Side-chain replacements in a minibinder against a Daphnia pulex C1q domain-containing protein

The target, a C1q domain-containing protein from Daphnia pulex (possibly a single domain of it): MIGYIDVQTSPVYFHAQRSSGYRILKTVIPFDLLRLNLGNTMNTSGIFVAPTSGKYFFSYSGLSLSNALGRAEMQLQTANTANWVKIGQGYGTATFQTISLQANLELAKGDQIRLLLAEGAIYDDVSRYTNHVGLEEKIIQ

The starting design, an 88-residue minibinder: HSSDRIRPYFFLVRNRAALRAALRALGLREDEGFAESAPEDAVFRILAEHDEDSDTVRIFVFFGASVEISEISLDEFRRRLPSLLRLQ

Co-folded model of the target and the binder:
């Protein structure tokens, strides 16, 4: 048994949700609710901007549509370039299948993260199955 | 609401035995999911987030590309949090 608990007030933490489906291909997935947005680093248009250099963790979870697949791409733009680089994806092929992806990244100040709907569609309703979480990891143990 | 709010908690968990201990401290099942099926040397991330609307704490356990989500009441989380923190 080893200690893994670091109680910290994170300066960077967001939790973004949706209340309806999304099906506009090759666009950034927007979020109509920012439940938490410590550091004001995330917006409803779905763009995260790293406020400091450090280690970051991101997660996306949601559902594919009843009669379509869903592919969400996580993309990174470094502050010194105009290019968006695909760093991961989640893919669901069956009715209301979970689409999930995570990334652990070292980011520089000004680096940006977005989720793009690359294929198909995502399902949601007032139950808010879509959850996008990001945080700066400051675990010193 | 703000007087009863808890901040998010973040944990890096360096093996499956530590995951089981953390889940047990929270009163969650430790004999299913990642706690049973993950490699013994797997690394997990736990995020505990207070949902003010439903007065619950949502527990995310992340492993690789997968997540397991549980909920416990805010009162239960407050009662169990000291036991979890003692695992440091």
């Amino acid at each position: 048994m080893i200690g893994y608990i670091d109680v910290q007030t994170s300066p960077v933490y967001f939790h973004a949700q949706r209340s309806s489906g999304y099906r506009i291909l090759k666009t950034v997935i927007p979020f109509d609710l920012l439940r938490l947005n410590l550091g004001n680093t995330m917006n409803t248009s779905g763009i995260f901007v790293a406020p400091t250099s450090g280690k970051y963790f991101f997660s996306y979870s949601g559902l594919s549509l009843s009669n379509a697949l869903g592919r969400a791409e996580m993309q990174l733009q470094t502050a010194n370039t105009a290019n968006w680089v695909k760093i991961g994806q989640g893919y669901g092929t069956a009715t209301f299948q979970t689409i999930s992806l995570q990334a652990n990244l070292e980011l520089a100040k000004g680096d940006q993260i977005r989720l793009l709907l690359a294929e198909g569609a995502i399902y949601d309703d007032v139950s808010r199955y879509t959850n996008h979480v990001g945080l700066e990891e400051k675990i010193i143990q | 609401h703000s007087s009863d709010r808890i901040r998010p908690y973040f944990f890096l968990v360096r093996n499956r035995a530590a995951l089981r201990a953390a889940l047990r401290a929270l009163g969650l099942r430790e004999d299913e999911g990642f706690a049973e099926s993950a490699p013994e040397d797997a690394v997990f991330r736990i995020l505990a987030e207070h949902d003010e609307d439903s007065d619950t704490v949502r527990i995310f356990v992340f492993f690789g590309a997968s997540v397991e989500i549980s909920e416990i009441s805010l009162d239960e989380f407050r009662r169990r949090l000291p036991s979890l923190l003692r695992l440091q």

The site consisted of the target's N-terminal stretch and a neighbouring surface of strands. There, aromatic and aliphatic target residues such as Tyr13, Phe57 and Leu135 lay among polar ones, including His15, Arg35, Gln102 and Glu137. All structures and binding outcomes described here came from computation, not measurement. Each variant was built from, and compared with, the best design up to that point, called the parent sequence.

1. Glutamine in place of Arg14, lysine in place of Glu49 and alanine in place of Gln88 made predicted binding much weaker. In the binder's second strand, Glu49 had hydrogen-bonded to target Tyr13 and His15, while loop residue Arg14 had rested on target Tyr4. The variant could not be placed reliably. Lysine cannot accept hydrogen bonds as a carboxylate does, making the charge reversal a plausible cause, though it was not tested alone.

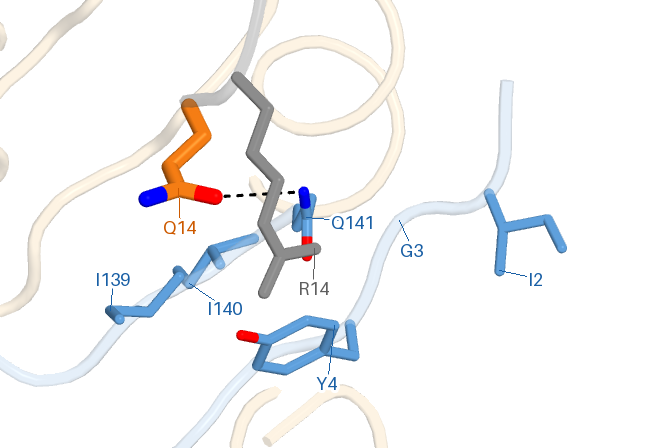
Glutamine in place of Arg14, with the old side chain gray, the new one orange and target residues, including Tyr4 and Ile139, blue. These views use one predicted model apiece and draw its polar contacts as dashes; a bond that most other predictions lack is treated as absent in the text.

2. With leucine in place of Phe62, predicted affinity was far lower. The phenyl ring, on the binder's third strand, had lain against target Phe57, Ser59 and Gln102, and no dependable complex emerged without it. Since leucine is also hydrophobic, the ring's size and flat shape probably mattered.

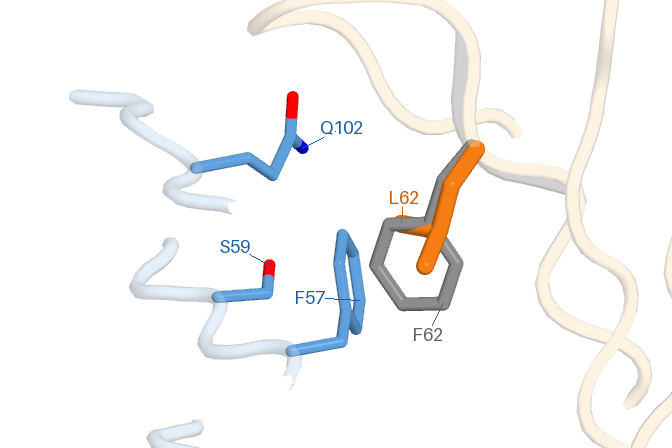
Leucine in place of Phe62, overlaid on the parent's pose beside target Phe57, Ser59 and Gln102.

3. A variant with tryptophan in place of Arg45, serine in place of Ala65 and methionine in place of Leu85 was a much poorer predicted binder. In the parent sequence, Arg45 had touched target Phe57 and formed a salt bridge with Glu137. The binder's Ala65 backbone had hydrogen-bonded to target Ser100 and Gln102, and its Leu85 had met target Val7. The new arrangement was uncertain, but tryptophan could not have kept the salt bridge, which may account for part of the loss.

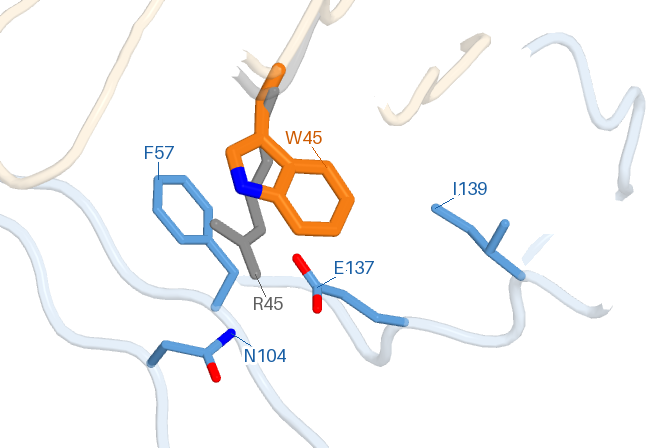
Tryptophan in place of Arg45, overlaid on the parent's pose near target Phe57, Asn104 and Glu137.

4. Isoleucine in place of Phe10 greatly increased predicted affinity. This first-strand position kept its contacts with target Gln8 and Leu135, and added one with Thr9 and a hydrogen bond between its backbone and that of Gln8. Elsewhere, binder Arg58 and Phe60 reached target His15, and Phe60 also met target Val133. Beta-branched residues favor extended strands, so isoleucine may have helped the two backbones pair and the rest of the sheet settle. This variant became the parent sequence.

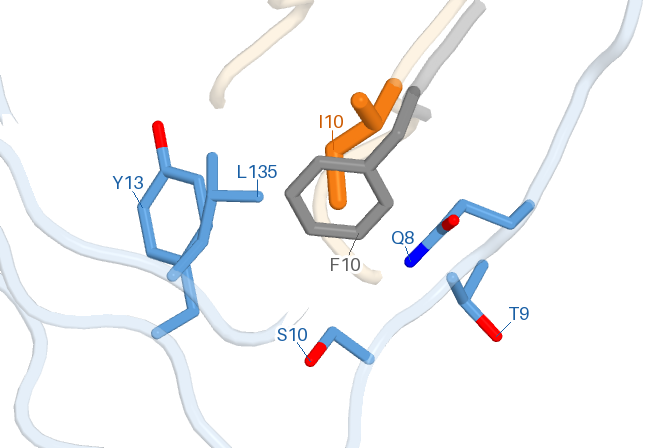
Isoleucine in place of Phe10, with target Gln8, Thr9, Tyr13 and Leu135.

5. Predicted affinity decreased sharply with phenylalanine in place of Gln88. The binder's last residue left target Val7 for Ile2 and Gly3, and the binder shifted. Its Arg7 gained a salt bridge with target Asp6, but Ile10 lost its backbone hydrogen bond, and both Arg7 and Tyr9 parted from target Thr9. Accommodating the ring seemingly came at the expense of strand pairing.

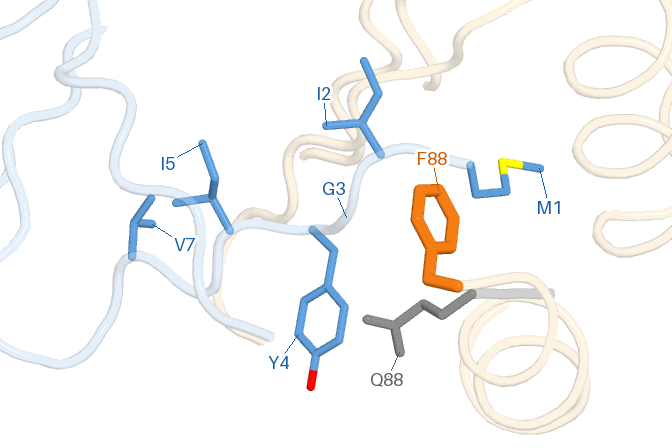
Phenylalanine in place of Gln88, with target Ile2, Gly3 and Val7.

6. Tyrosine in place of Leu12, serine in place of Ala42 and serine in place of Ala65 together gave stronger predicted binding. Binder Tyr12 retained the backbone hydrogen bond to target Asp6, packed against Asp6, Gln8 and Glu137, and hydrogen-bonded to Glu137. In the binder's loops, position 42 still had no lasting target contact, and position 65 kept its backbone bond to target Ser100. A few contacts disappeared, including the packing of binder Ile10 against target Gln8. A hydroxyl-bearing ring plausibly suited this polar patch better than leucine, although its contribution was not isolated. All three replacements were carried forward.

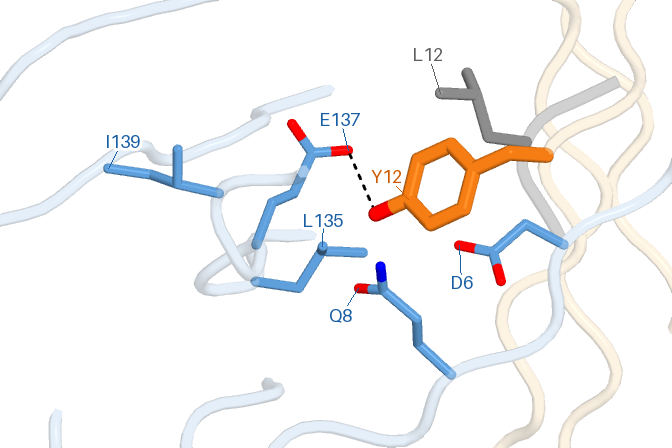
Tyrosine in place of Leu12, with target Asp6, Gln8 and Glu137.

7. Leucine in place of Phe62, now in the updated parent sequence, made predicted binding far weaker. Leucine still touched target Phe57 but no longer reached Ser59 or Gln102. Other contacts rearranged, with binder Leu47 leaving target Tyr13 and binder Ala18 meeting target Tyr4. The smaller side chain apparently covered too little of the patch that the ring had spanned.

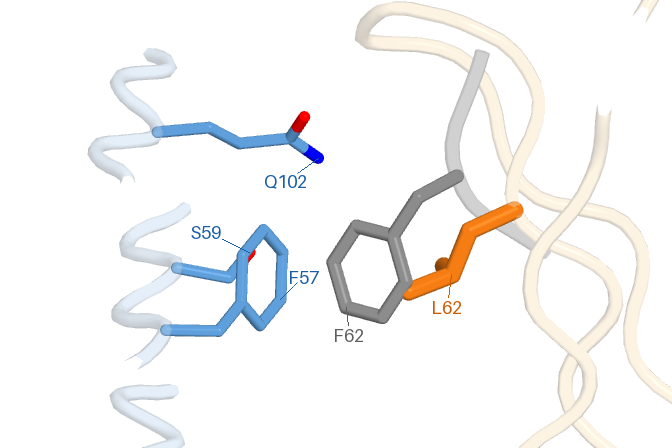
Leucine in place of Phe62, with target Phe57, Ser59 and Gln102.

8. With methionine in place of Ile10, histidine in place of Leu47 and phenylalanine in place of Ile69, predicted affinity was much lower. Binder Ile10 and Leu47 had shared target Leu135, with Leu47 also touching target Tyr13, while Ile69 on the fourth strand had met target Asn131. No trustworthy placement was found. Losing beta branching, adding polarity at a hydrophobic contact or adding bulk could each have contributed.

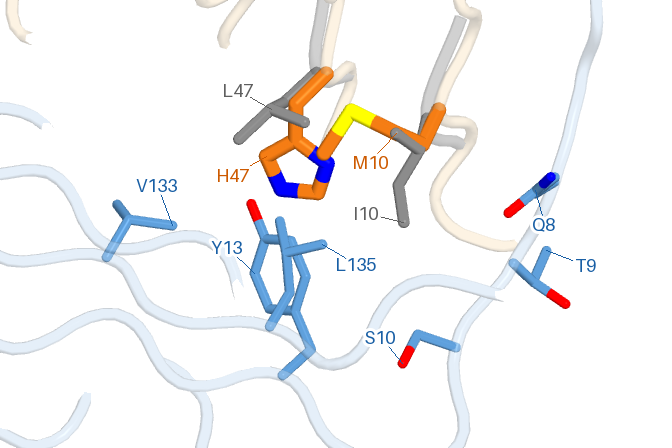
Methionine in place of Ile10 and histidine in place of Leu47, overlaid on the parent's pose near target Gln8, Tyr13 and Leu135.

9. Valine in place of Arg45 produced a far poorer predicted binder. From the second strand, arginine had lain against target Phe57, hydrogen-bonded to Asn104 and paired with the charge of Glu137. Valine offers neither that reach nor those polar groups, which probably explains why no convincing complex was modelled.

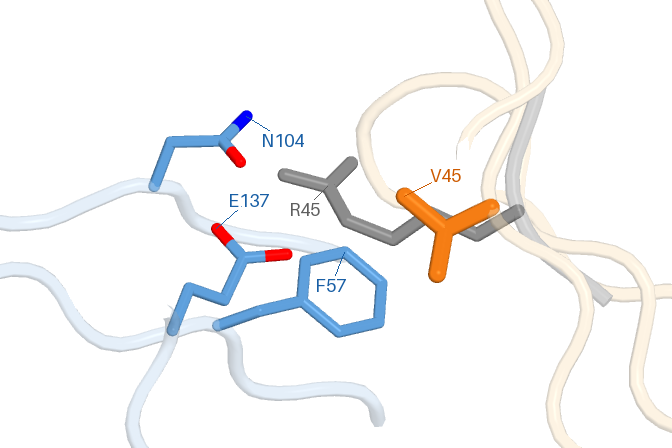
Valine in place of Arg45, overlaid on the parent's pose beside target Phe57, Asn104 and Glu137.

10. Arginine in place of Ala22 decreased predicted affinity. The alanine, in the binder's first helix, had only grazed target Ile5, whereas arginine formed a salt bridge with target Asp6. Some packing was gained elsewhere, but binder Phe11 and Val13 both lost contact with target Ile5. The new charge pair may have been worth less than the hydrophobic packing that was lost.

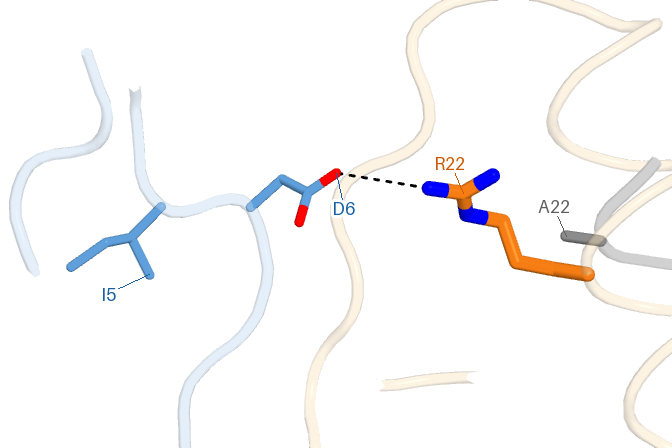
Arginine in place of Ala22, with target Ile5 and Asp6.

11. Predicted binding was much weaker with asparagine in place of Glu49. Glutamate had hydrogen-bonded to target Tyr13 and His15 and rested against His15 and Leu36. The variant's position on the target was unresolved, but a shorter, neutral side chain was presumably less able to engage both hydrogen-bond partners.

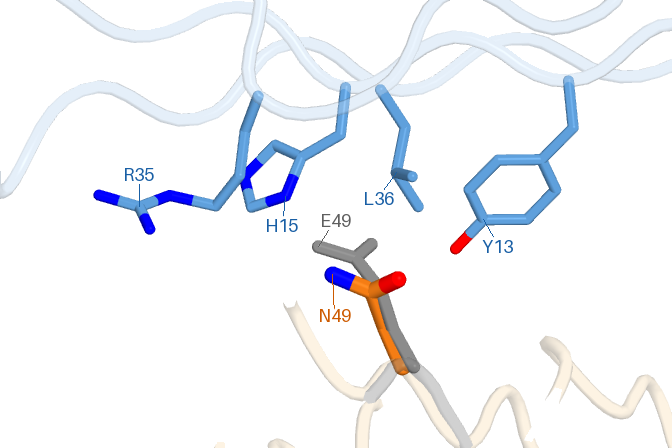
Asparagine in place of Glu49, overlaid on the parent's pose near target Tyr13, His15 and Leu36.

12. Combining tyrosine in place of Arg14, glycine in place of Glu49 and leucine in place of Phe62 lowered predicted affinity greatly. Binder Arg14 had met target Tyr4 through both packing and a backbone hydrogen bond, and no reliable model showed what replaced these. Glycine removed the carboxylate serving target Tyr13 and His15, and the leucine had already been costly alone, so little could be inferred about the tyrosine.

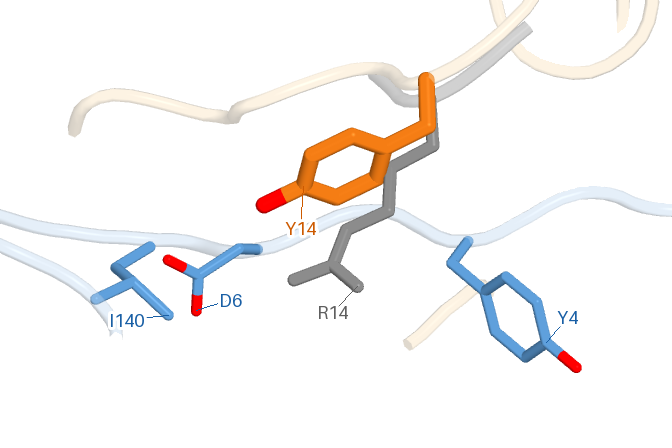
Tyrosine in place of Arg14, overlaid on the parent's pose beside target Tyr4, Asp6 and Ile140.

13. The variant carrying tryptophan in place of Pro8, glycine in place of Ala18 and asparagine in place of Leu87 was a much poorer predicted binder. The proline had sat against target Tyr13 and Leu36, the alanine had brushed Tyr4, and the leucine had covered Ile5. With no settled binding mode, the cause remained open. Crowding at the loop, a loosened helix and loss of a hydrophobic contact were all possible.

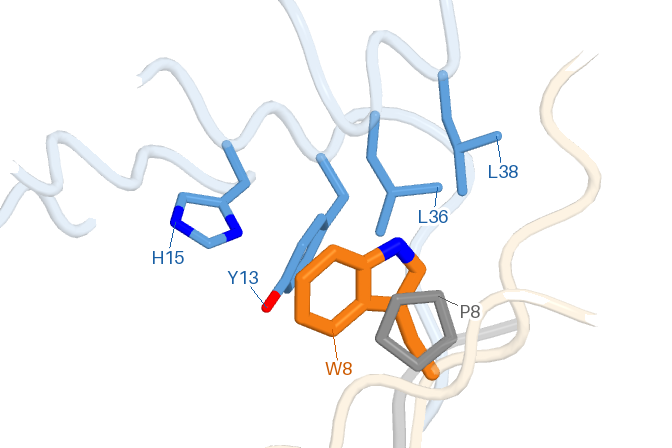
Tryptophan in place of Pro8, overlaid on the parent's pose near target Tyr13, Leu36 and Leu38.

14. Tyrosine in place of Asn15, glutamine in place of Glu49 and lysine in place of Phe62 left predicted binding far weaker. Binder Asn15 had made only marginal contact with target Tyr4, so suspicion fell more on neutralizing the carboxylate near target His15 and putting a flexible, charged chain beside target Phe57. The modelled complex was too uncertain to check either idea.

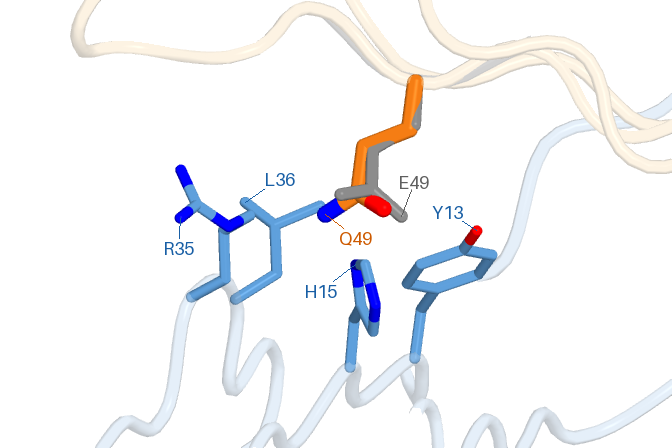
Glutamine in place of Glu49, overlaid on the parent's pose beside target Tyr13, His15, Arg35 and Leu36.

15. With asparagine in place of Pro8, glutamine in place of Glu49 and arginine in place of Leu87, predicted affinity decreased steeply. The binder's nonpolar partners for target Tyr13, Leu36 and Ile5 at positions 8 and 87 became polar, and no clear placement emerged. Glutamine kept glutamate's length without its charge, but the accompanying replacements prevented a conclusion about charge alone.

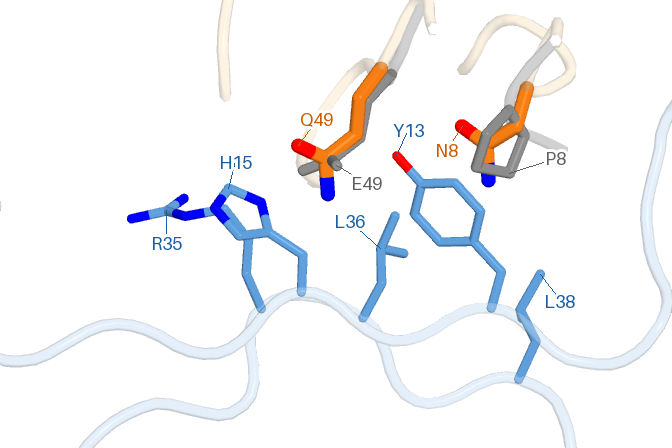
Asparagine in place of Pro8 and glutamine in place of Glu49, overlaid on the parent's pose near target Tyr13, His15 and Leu36.

16. Leucine in place of Tyr9 left predicted affinity essentially unchanged. The first-strand tyrosine had leaned on target Val7, while leucine only skimmed Val7, Gln8 and Thr9. That ring contact appeared dispensable, perhaps because binder Phe11 and Gln88 also covered target Val7. The parent sequence was kept.

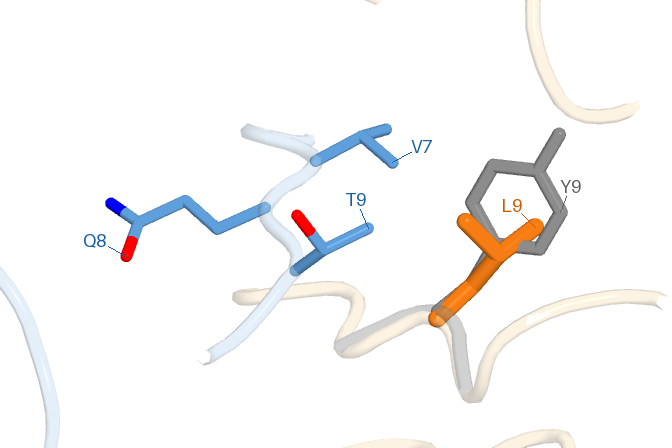
Leucine in place of Tyr9, with target Val7, Gln8 and Thr9.

17. Lysine in place of Tyr12 made predicted affinity much lower. Tyrosine had spanned target Asp6, Gln8 and Glu137 and hydrogen-bonded to the last of these. A positive charge might seem suited to two acidic neighbours, yet the variant yielded no credible complex. This suggested that ring packing and a well-placed hydroxyl counted for more here than opposite charge.

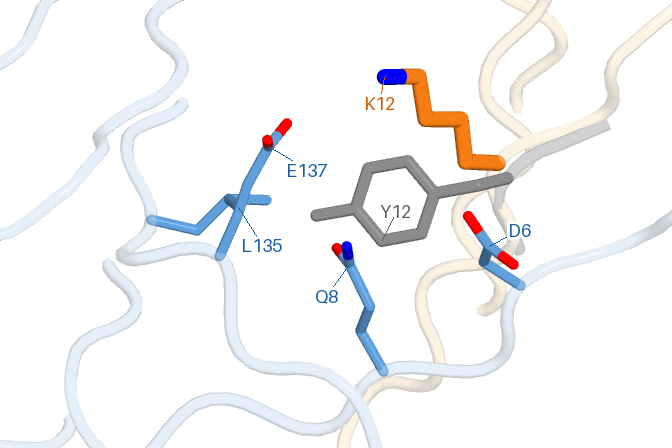
Lysine in place of Tyr12, with target Asp6, Gln8, Leu135 and Glu137.

18. Asparagine in place of Asp51, leucine in place of Phe62 and alanine in place of Ser65 gave weaker predicted binding. Binder position 51 lost its salt bridge with target Arg35, position 62 retained only target Phe57, and position 65 lost its backbone hydrogen bond to target Ser100. Any of these losses could have contributed. The contacts did not explain why the decrease was smaller than with the leucine alone.

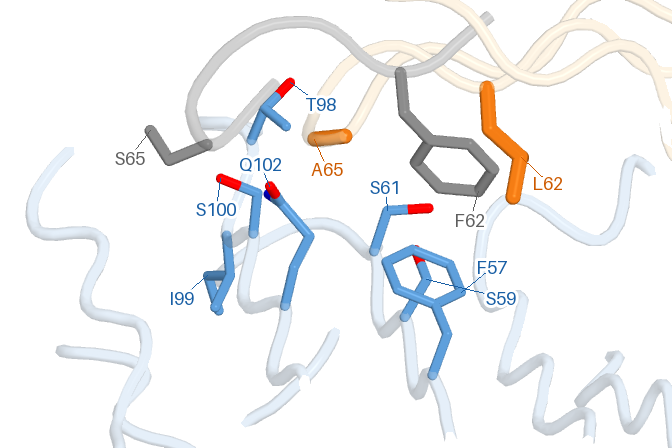
Leucine in place of Phe62 and alanine in place of Ser65, with target Phe57, Ser59, Ser100 and Gln102.

The best design overall was variant 6, a far better predicted binder than the start, carrying Ile10, Tyr12, Ser42 and Ser65: HSSDRIRPYIFYVRNRAALRAALRALGLREDEGFAESAPEDSVFRILAEHDEDSDTVRIFVFFGSSVEISEISLDEFRRRLPSLLRLQ

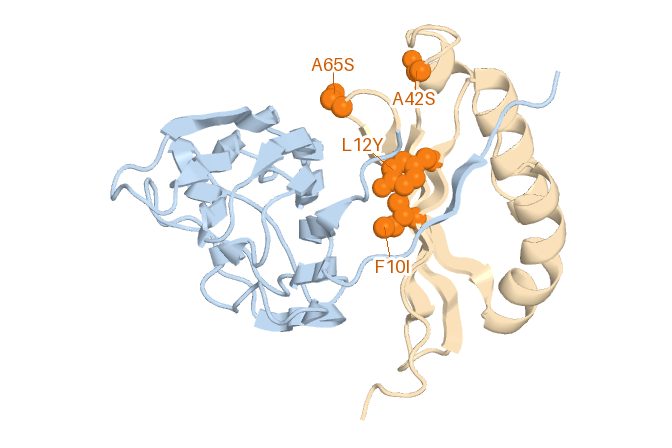
The final complex, with the target pale blue, the binder pale orange and side chains that differ from the start shown as orange spheres.

For this target, the predictions favored a binder that ran a strand along the N-terminal stretch, with binder positions 10, 12 and 14 making backbone hydrogen bonds to target Gln8, Asp6 and Tyr4. Beta-branched isoleucine was much preferred to phenylalanine at position 10, and tyrosine to lysine at 12, while position 9 accepted either tyrosine or leucine. Hydrophobic residues at binder positions 11, 13 and 87 covered target Ile5.

Across the adjoining strands, single replacements most clearly supported three binder side chains: a long, positive arginine at 45 for target Asn104 and Glu137, a glutamate at 49 for target Tyr13 and His15, and an aromatic ring at 62 for target Phe57, Ser59 and Gln102. Binder Pro8, Leu47 and Asp51 also made chemically sensible contacts, but were changed only in combinations. The predictions argued against shortening the side chains at 45, 49 and 62, and against peripheral additions, such as arginine at 22 or phenylalanine at 88, that gained a new contact while disturbing the packing or pairing of the binder's first strand.